# Mutations in a minibinder for a cyanobacterial DUF2442 protein

Target, a DUF2442 domain-containing protein from Cyanophyceae: MLQDIVAVEPKDDYTLHLVFEDGVSGDLQISKLIDFTGIFAPLRQPDFFGQVKVHPELGTVYWPNNADLDPDVLYAYLNTDEPKLETAETMS

Starting binder, 86 residues: MSKEELLFRKVVERIRELQRKYFKDGNPQEKFNSIVLAKIILENPGKSVDELFEEMKKAMGLEDEEEVYDDIYKKIIEEVKKELSQ

Predicted starting complex, target first:
């Protein structure tokens, strides 16, 4: 199912907070998802990373050099994301 | 939205479709940068598939990479060029 990104907020540690059109939202650390090489190399600089924008007609995020991500890929990563340590703490 | 912007959107969406189809089990990074590839194709209508692929590598900073999935990207470029020439 294809879901457009409608909002993005850059955070520390090369992390984006993403909001999708269906209301799903979450944080995704982009530096763990992709290598910051080639067209993505400028992302190593926090000021450049923070210039990310949502493209309202394409429903994804992009940077000033036109590097972009695929919203379907990002949505999938939010739904299969990293293991949660909170489950162990909750049961203590 | 202008006719040029609508065409650009259609080309980006088509590239995304093809990337998802051909890179199904690949590294997710191969499904990115559809905007750059769409711009290359639309801004260079007289260039061959091989020339467009070289422009893509240059724009994406992949000229020094050993594995760029040449066959897949050239197939994507070829399919988009065919559809534009209809």
């Amino acid at each position: 199912m294809l879901q457009d990104i409608v909002a993005v907020e850059p955070k520390d540690d090369y992390t984006l907070h993403l909001v999708f059109e269906d209301g799903v939202s979450g944080d995704l650390q982009i530096s763990k998802l992709i290598d910051f090489t080639g067209i993505f190399a400028p992302l190593r600089q926090p000021d450049f990373f923070g210039q990310v924008k949502v493209h309202p007609e394409l429903g994804t995020v992009y940077w000033p050099n036109n590097a972009d991500l695929d919203p379907d890929v990002l949505y999938a990563y939010l739904n299969t994301d990293e293991p949660k340590l909170e489950t162990a703490e909750t049961m203590s | 939205m202008s006719k040029e912007e609508l065409l650009f959107r259609k080309v980006v969406e088509r590239i995304r479709e093809l990337q998802r189809k051909y890179f199904k089990d690949g590294n997710p990074q191969e499904k990115f940068n559809s905007i750059v590839l769409a711009k290359i194709i639309l801004e260079n209508p007289g260039k061959s598939v091989d020339e467009l692929f070289e422009e893509m590598k240059k724009a994406m900073g992949l000229e020094d990479e050993e594995e760029v999935y040449d066959d897949i990207y050239k197939k994507i470029i070829e399919e988009v060029k065919k559809e534009l020439s209809q």

The target site combines hydrophobic residues (I34, I39, F40, L58, V73) with an acidic stretch (D68, D70, D72). The binder meets it mainly through helix 1, the start of helix 2 and the loop between them. All structures and outcomes here come from computational prediction, with no laboratory measurement behind them. Each step is compared with the parent sequence, the best design so far, and all mutations are in the binder.

## Helix 2 and its surroundings

Step 1 introduces K39Q in helix 2, and predicted affinity is essentially unchanged. The lysine rests against target N66, whereas the glutamine hydrogen-bonds to it. The two contacts appear to be of similar value, and the parent sequence stays.

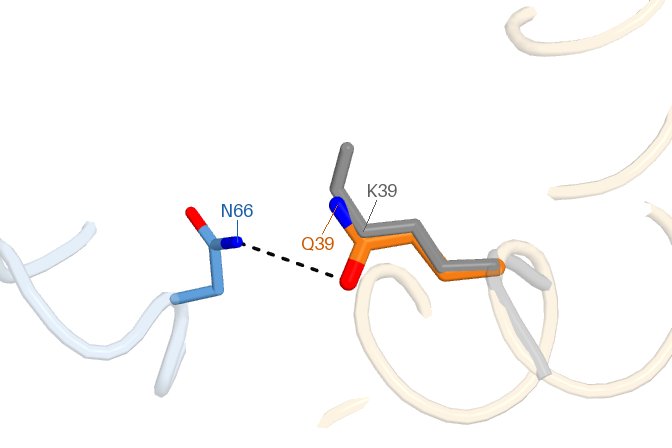
K39Q beside target N66, with the old side chain in gray, the new one in orange and target residues in blue. The close-ups each come from a single predicted structure, whose polar contacts are dashed; some don't hold up in repeat predictions, and the text doesn't count them.

Step 2 combines R20Y, I35L and V36Y, and predicted affinity decreases sharply. In helix 1, a salt bridge to target D70 becomes a tyrosine hydrogen bond. In helix 2, L35 loses the backbone hydrogen bond to target D68, while Y36 gains one to target N66. Weaker pairing with the aspartates may be responsible, but no mutation is isolated and none is kept.

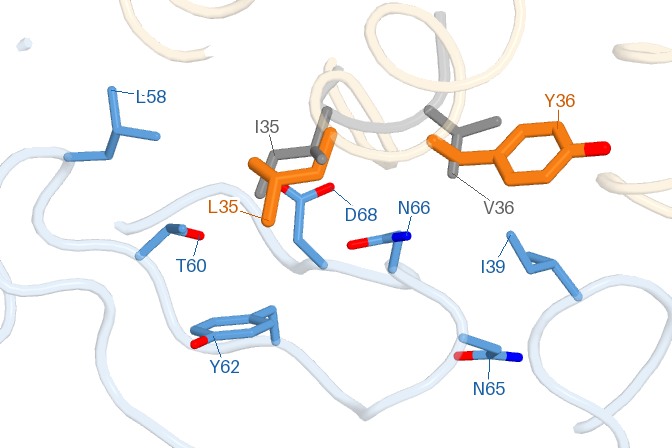
I35L and V36Y with target I39, L58, N66 and D68.

R16W, P28I and I35R, in step 3, also cause a large decrease in predicted affinity. The binder adopts a different pose. W16 in helix 1 lies on target D72 and V73, without arginine's hydrogen bond to the target L58 backbone, and I28 in the loop touches target V73 and Y77. R35 forms salt bridges with target D4 and D72, which seemingly cannot replace the original fit. All three are discarded.

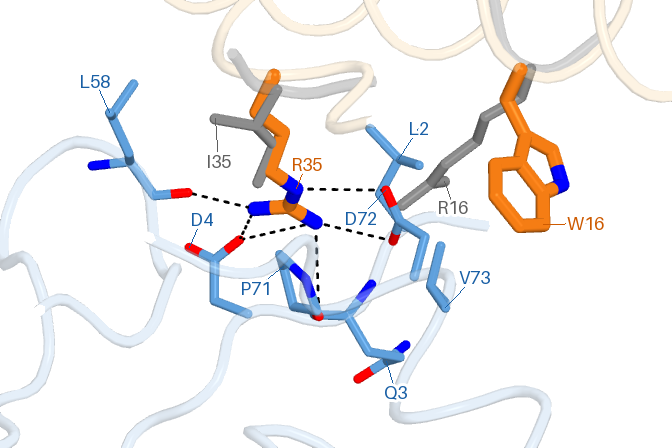
I35R and R16W with target D4, L58, D72 and V73, the old binder overlaid on the new pose.

With F32Y, N33H and V36K in step 4, predicted affinity decreases steeply, and no reliable complex is obtained. In the parent sequence, which is retained, loop residue F32 covers target I34, F40, L69, D70 and V73, N33 hydrogen-bonds to target D68, and V36 touches target I39 and N66. Disturbing these neighbors together may undermine the center of the interface.

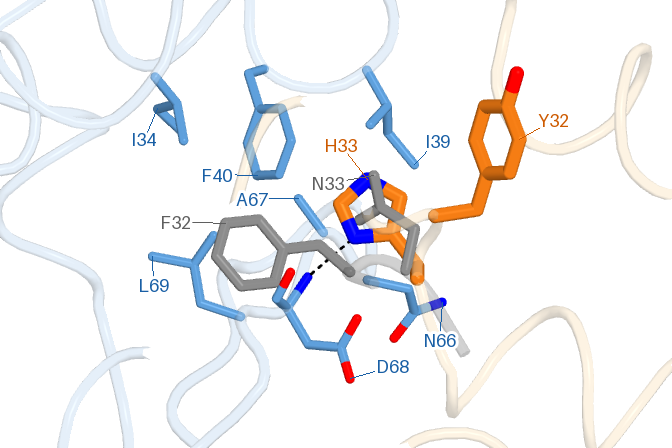
N33H and F32Y near target I34, I39, F40 and D68.

## Helix 1 and the following loop

Step 5 makes V12T, R20T and K31P, with a large decrease in predicted affinity. T12 still contacts target L58, but the short, neutral T20 cannot form the salt bridge to target D70, and P31 only grazes target V73. Lost charge pairing or a proline-constrained loop could be the cause. The set is rejected.

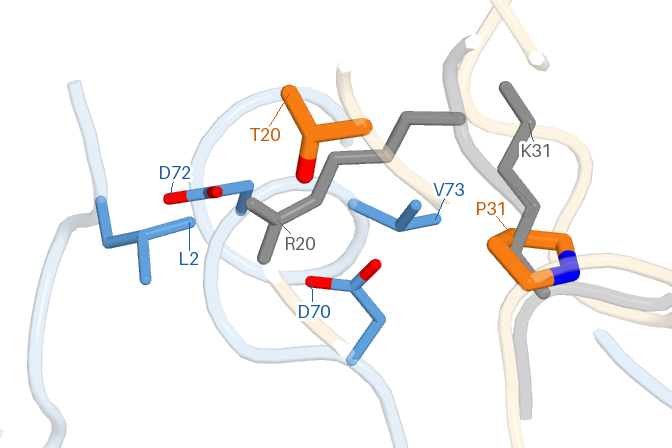
R20T and K31P with target L2, D70, D72 and V73.

Predicted affinity decreases greatly in step 6, which combines R9D, F32E and I35H. The binder cannot be placed with confidence. R9 and I35 originally touch target L58, and F32 lies on a largely hydrophobic patch. Added carboxylates plausibly suit this acidic target poorly, and the parent sequence stands.

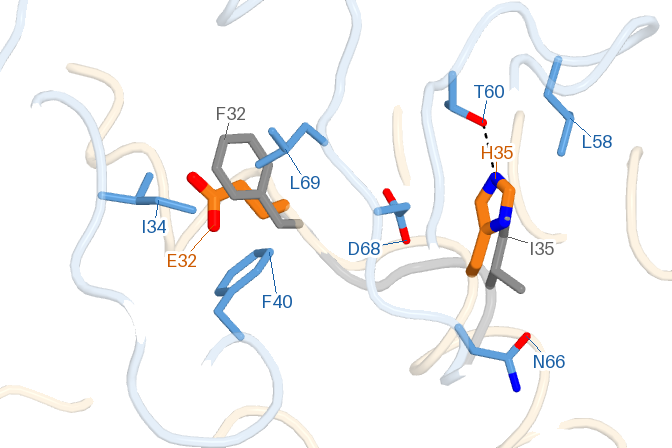
I35H and F32E near target F40, L58, N66 and D68.

Step 7 changes only Q29V, and predicted affinity decreases strongly. The loop glutamine lies against target I34 and F40 and hydrogen-bonds to the backbone of target D35. Valine makes no persistent contact, and binder P28 loses target Y77. This position seems to need reach and a hydrogen-bond donor, so Q29 is retained.

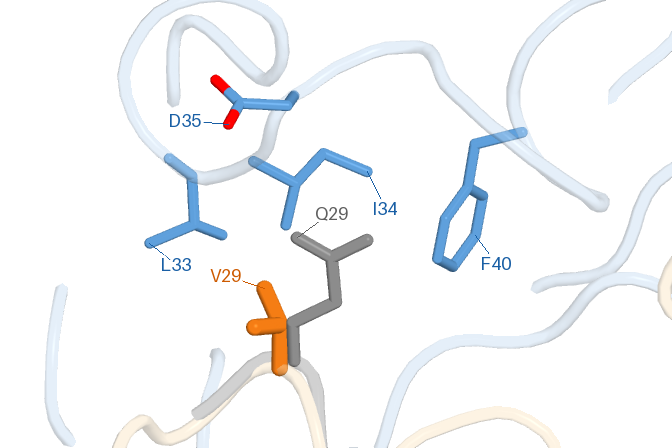
Q29V with target L33, I34, D35 and F40.

In step 8, M1F, F8Y and K39R decrease predicted affinity. F1 touches target E57 as methionine did, Y8 remains marginal at target L58, and R39 scarcely reaches target N66. Salt bridges to target D4 and D72 appear elsewhere, but binder S34 loses a hydrogen bond to target D68, which may matter more. None is carried forward.

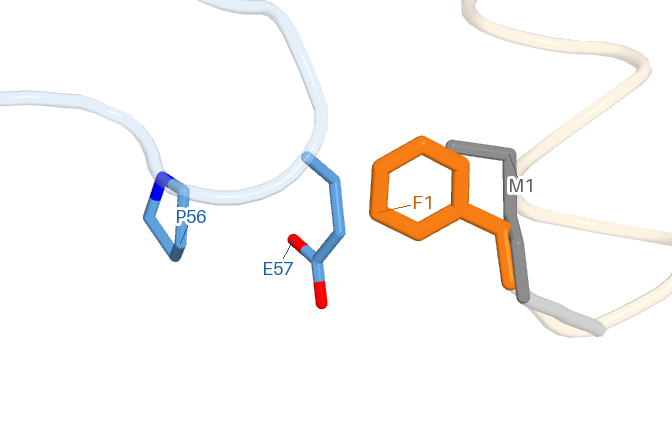
M1F with target P56 and E57, the old binder overlaid on the new pose.

## The loop and the helix 3 contact

Step 9 brings together F32V, K39P and M60I. Predicted affinity decreases sharply, with no dependable pose. Valine offers less surface than F32, proline may distort helix 2, and isoleucine could disturb the backbone hydrogen bond between M60 in helix 3 and target I39. These possibilities cannot be separated, and all three mutations are dropped.

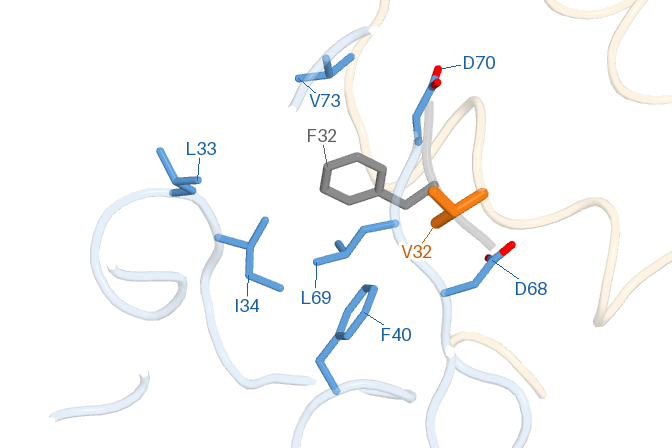
F32V near target I34, F40, L69 and V73.

V12Y, N33R and A59F decrease predicted affinity in step 10. The pose changes, and neither aromatic residue finds a lasting contact. R33 only brushes target I39, without the asparagine's hydrogen bonds to target D68 or its contact with target F40. A compact polar residue may fit better here, and the parent sequence is kept.

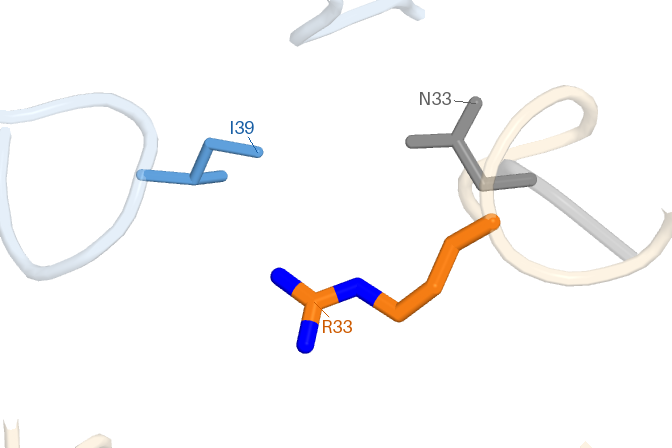
N33R with target I39, the old binder overlaid on the new pose.

For F32L, K39L and G61T in step 11, the decrease in predicted affinity is large. The mutations replace the ring near target F40, the lysine on target N66 and a flexible loop glycine close to target G38 and I39. With no credible complex, contacts cannot explain the loss. The set is not adopted.

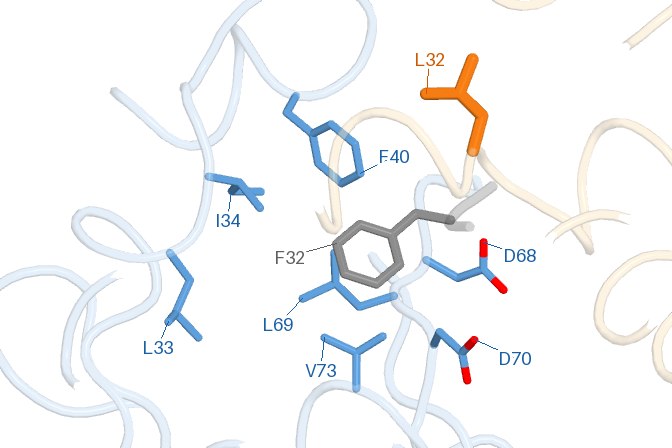
F32L near target I34, F40, L69 and V73.

Step 12 tests F32N alone, and predicted affinity holds about level. Of the phenylalanine's partners, asparagine keeps only target F40, while binder P28 gains target L33 and I34 and binder K31 gains target D70. The ring thus appears dispensable, so its removal alone is unlikely to explain the earlier losses. The parent sequence is unchanged.

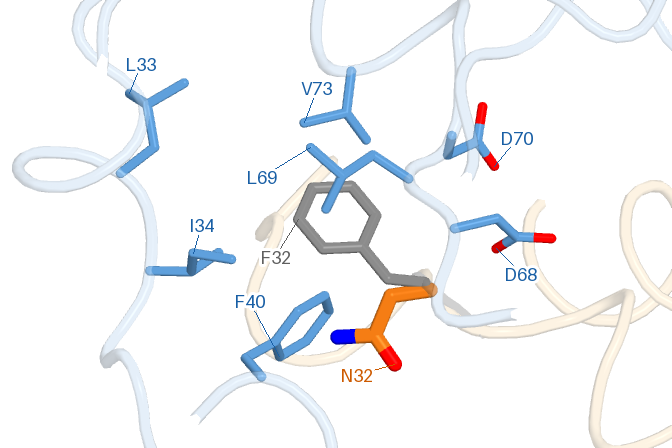
F32N with target I34, F40, L69 and V73.

## Around target D68 and D70

S34R, in step 13, decreases predicted affinity. Serine at the start of helix 2 hydrogen-bonds to target D68 through both side chain and backbone. Arginine keeps the backbone bond, forms a salt bridge there and reaches target T60 and P71, but binder R20 loses target D70 and binder Q29 loses target I34. Its bulk probably displaces these contacts, and serine is retained.

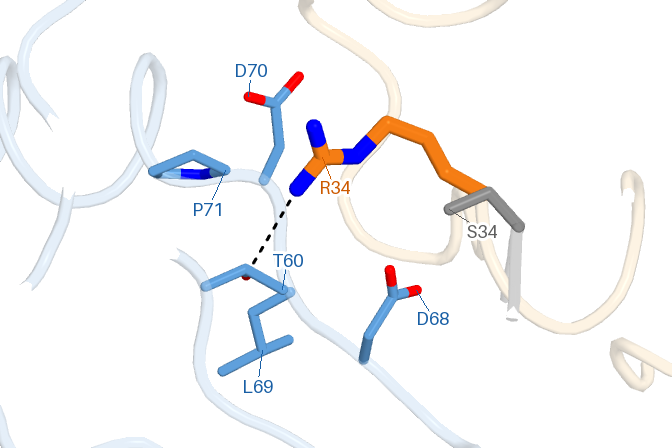
S34R with target T60, D68, D70 and P71.

Step 14 combines M1H, Q29R and I35H, and predicted affinity decreases. H1 loses target E57, while R29 stays on target I34 and F40 but hydrogen-bonds to target T37 instead of D35. H35 hydrogen-bonds to target D68 through its side chain, as bonds from the position 35 backbone and binder S34 are lost. The rearranged network appears less favorable and is not kept.

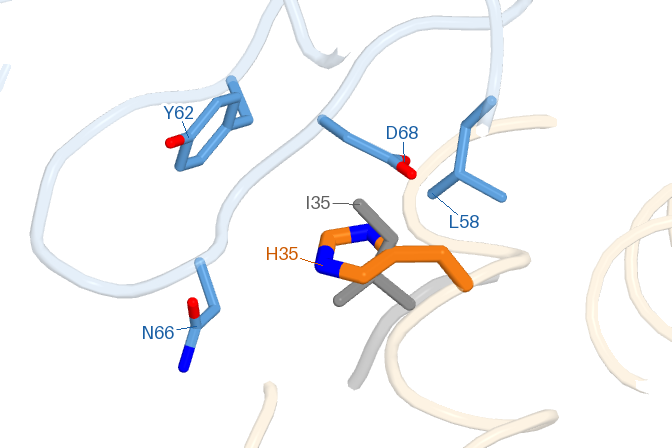
I35H with target L58, Y62, N66 and D68.

With R20K alone in step 15, predicted affinity increases. Arginine pairs with target D70, whereas lysine bridges both D70 and D72, although the binder I35 backbone bond to target D68 lapses. Lysine's compact charged tip may fit better between the carboxylates. Reaching target D72 is not sufficient in itself, since R20 does so in steps 7, 8 and 14. This variant becomes the parent sequence.

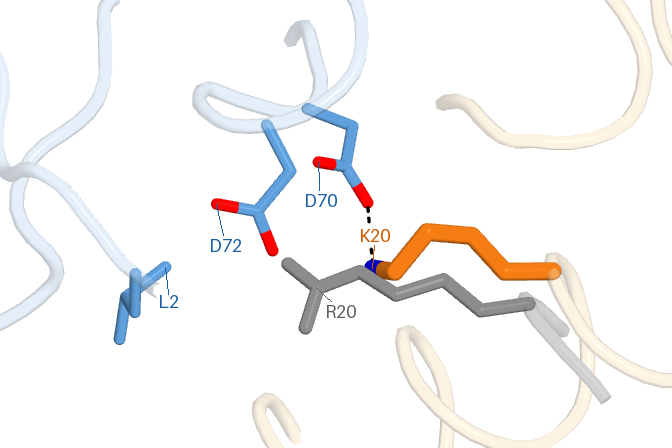
R20K with target L2, D70 and D72.

Step 16 adds L6R, R9K and F32A to the K20 parent sequence, and predicted affinity increases again. Position 6 has no stable target contact before or after. K9 keeps target L58 and adds a hydrogen bond to the target E57 backbone. A32 touches only target F40, while binder P28 gains target V73 and the I35 backbone bond to target D68 returns. A smaller residue may let the loop settle, but credit cannot be assigned individually. All three are carried forward.

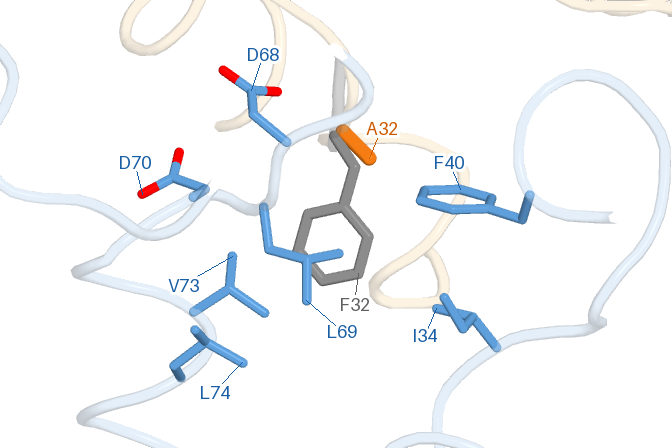
F32A with target I34, F40, D68 and V73.

## The interface as a whole

The best design carries L6R, R9K, R20K and F32A. Its modelled interface is confident, and its predicted affinity is much higher than at the start.

Final binder: MSKEERLFKKVVERIRELQKKYFKDGNPQEKANSIVLAKIILENPGKSVDELFEEMKKAMGLEDEEEVYDDIYKKIIEEVKKELSQ

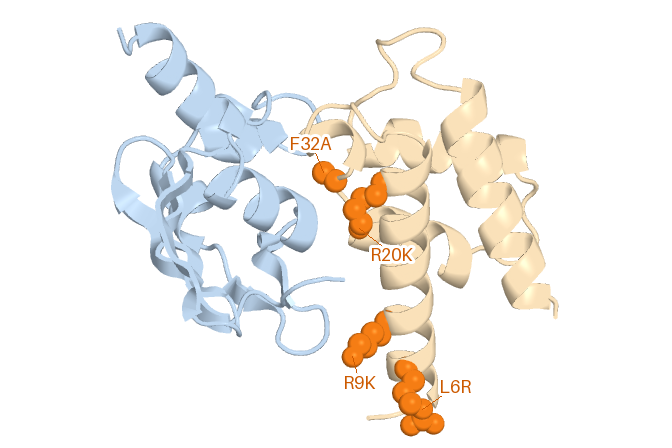
The final complex, with the target pale blue, the binder pale orange and side chains that differ from the start shown as orange spheres.

The predictions favor a binder that surrounds target D68 with hydrogen bonds from compact polar N33 and S34 and the backbone of I35, whose hydrophobic side chain rests on target L58. They favor glutamine at binder position 29, reaching across target I34 and F40 to the D35 backbone, and lysine at position 20, between target D70 and D72. Binder K9, V12 and R16 line target L58 and its neighbors, while M60 pairs with the target I39 backbone, though their separate contributions are untested.

Binder position 32 needs no aromatic ring, and position 39 accepts lysine or glutamine. The predictions disfavor valine at 29 and arginine at 34 and, less certainly, acidic substitutions, helix prolines or loss of the charge at 20. New salt bridges appear worthwhile only when the loop keeps its hold on the target.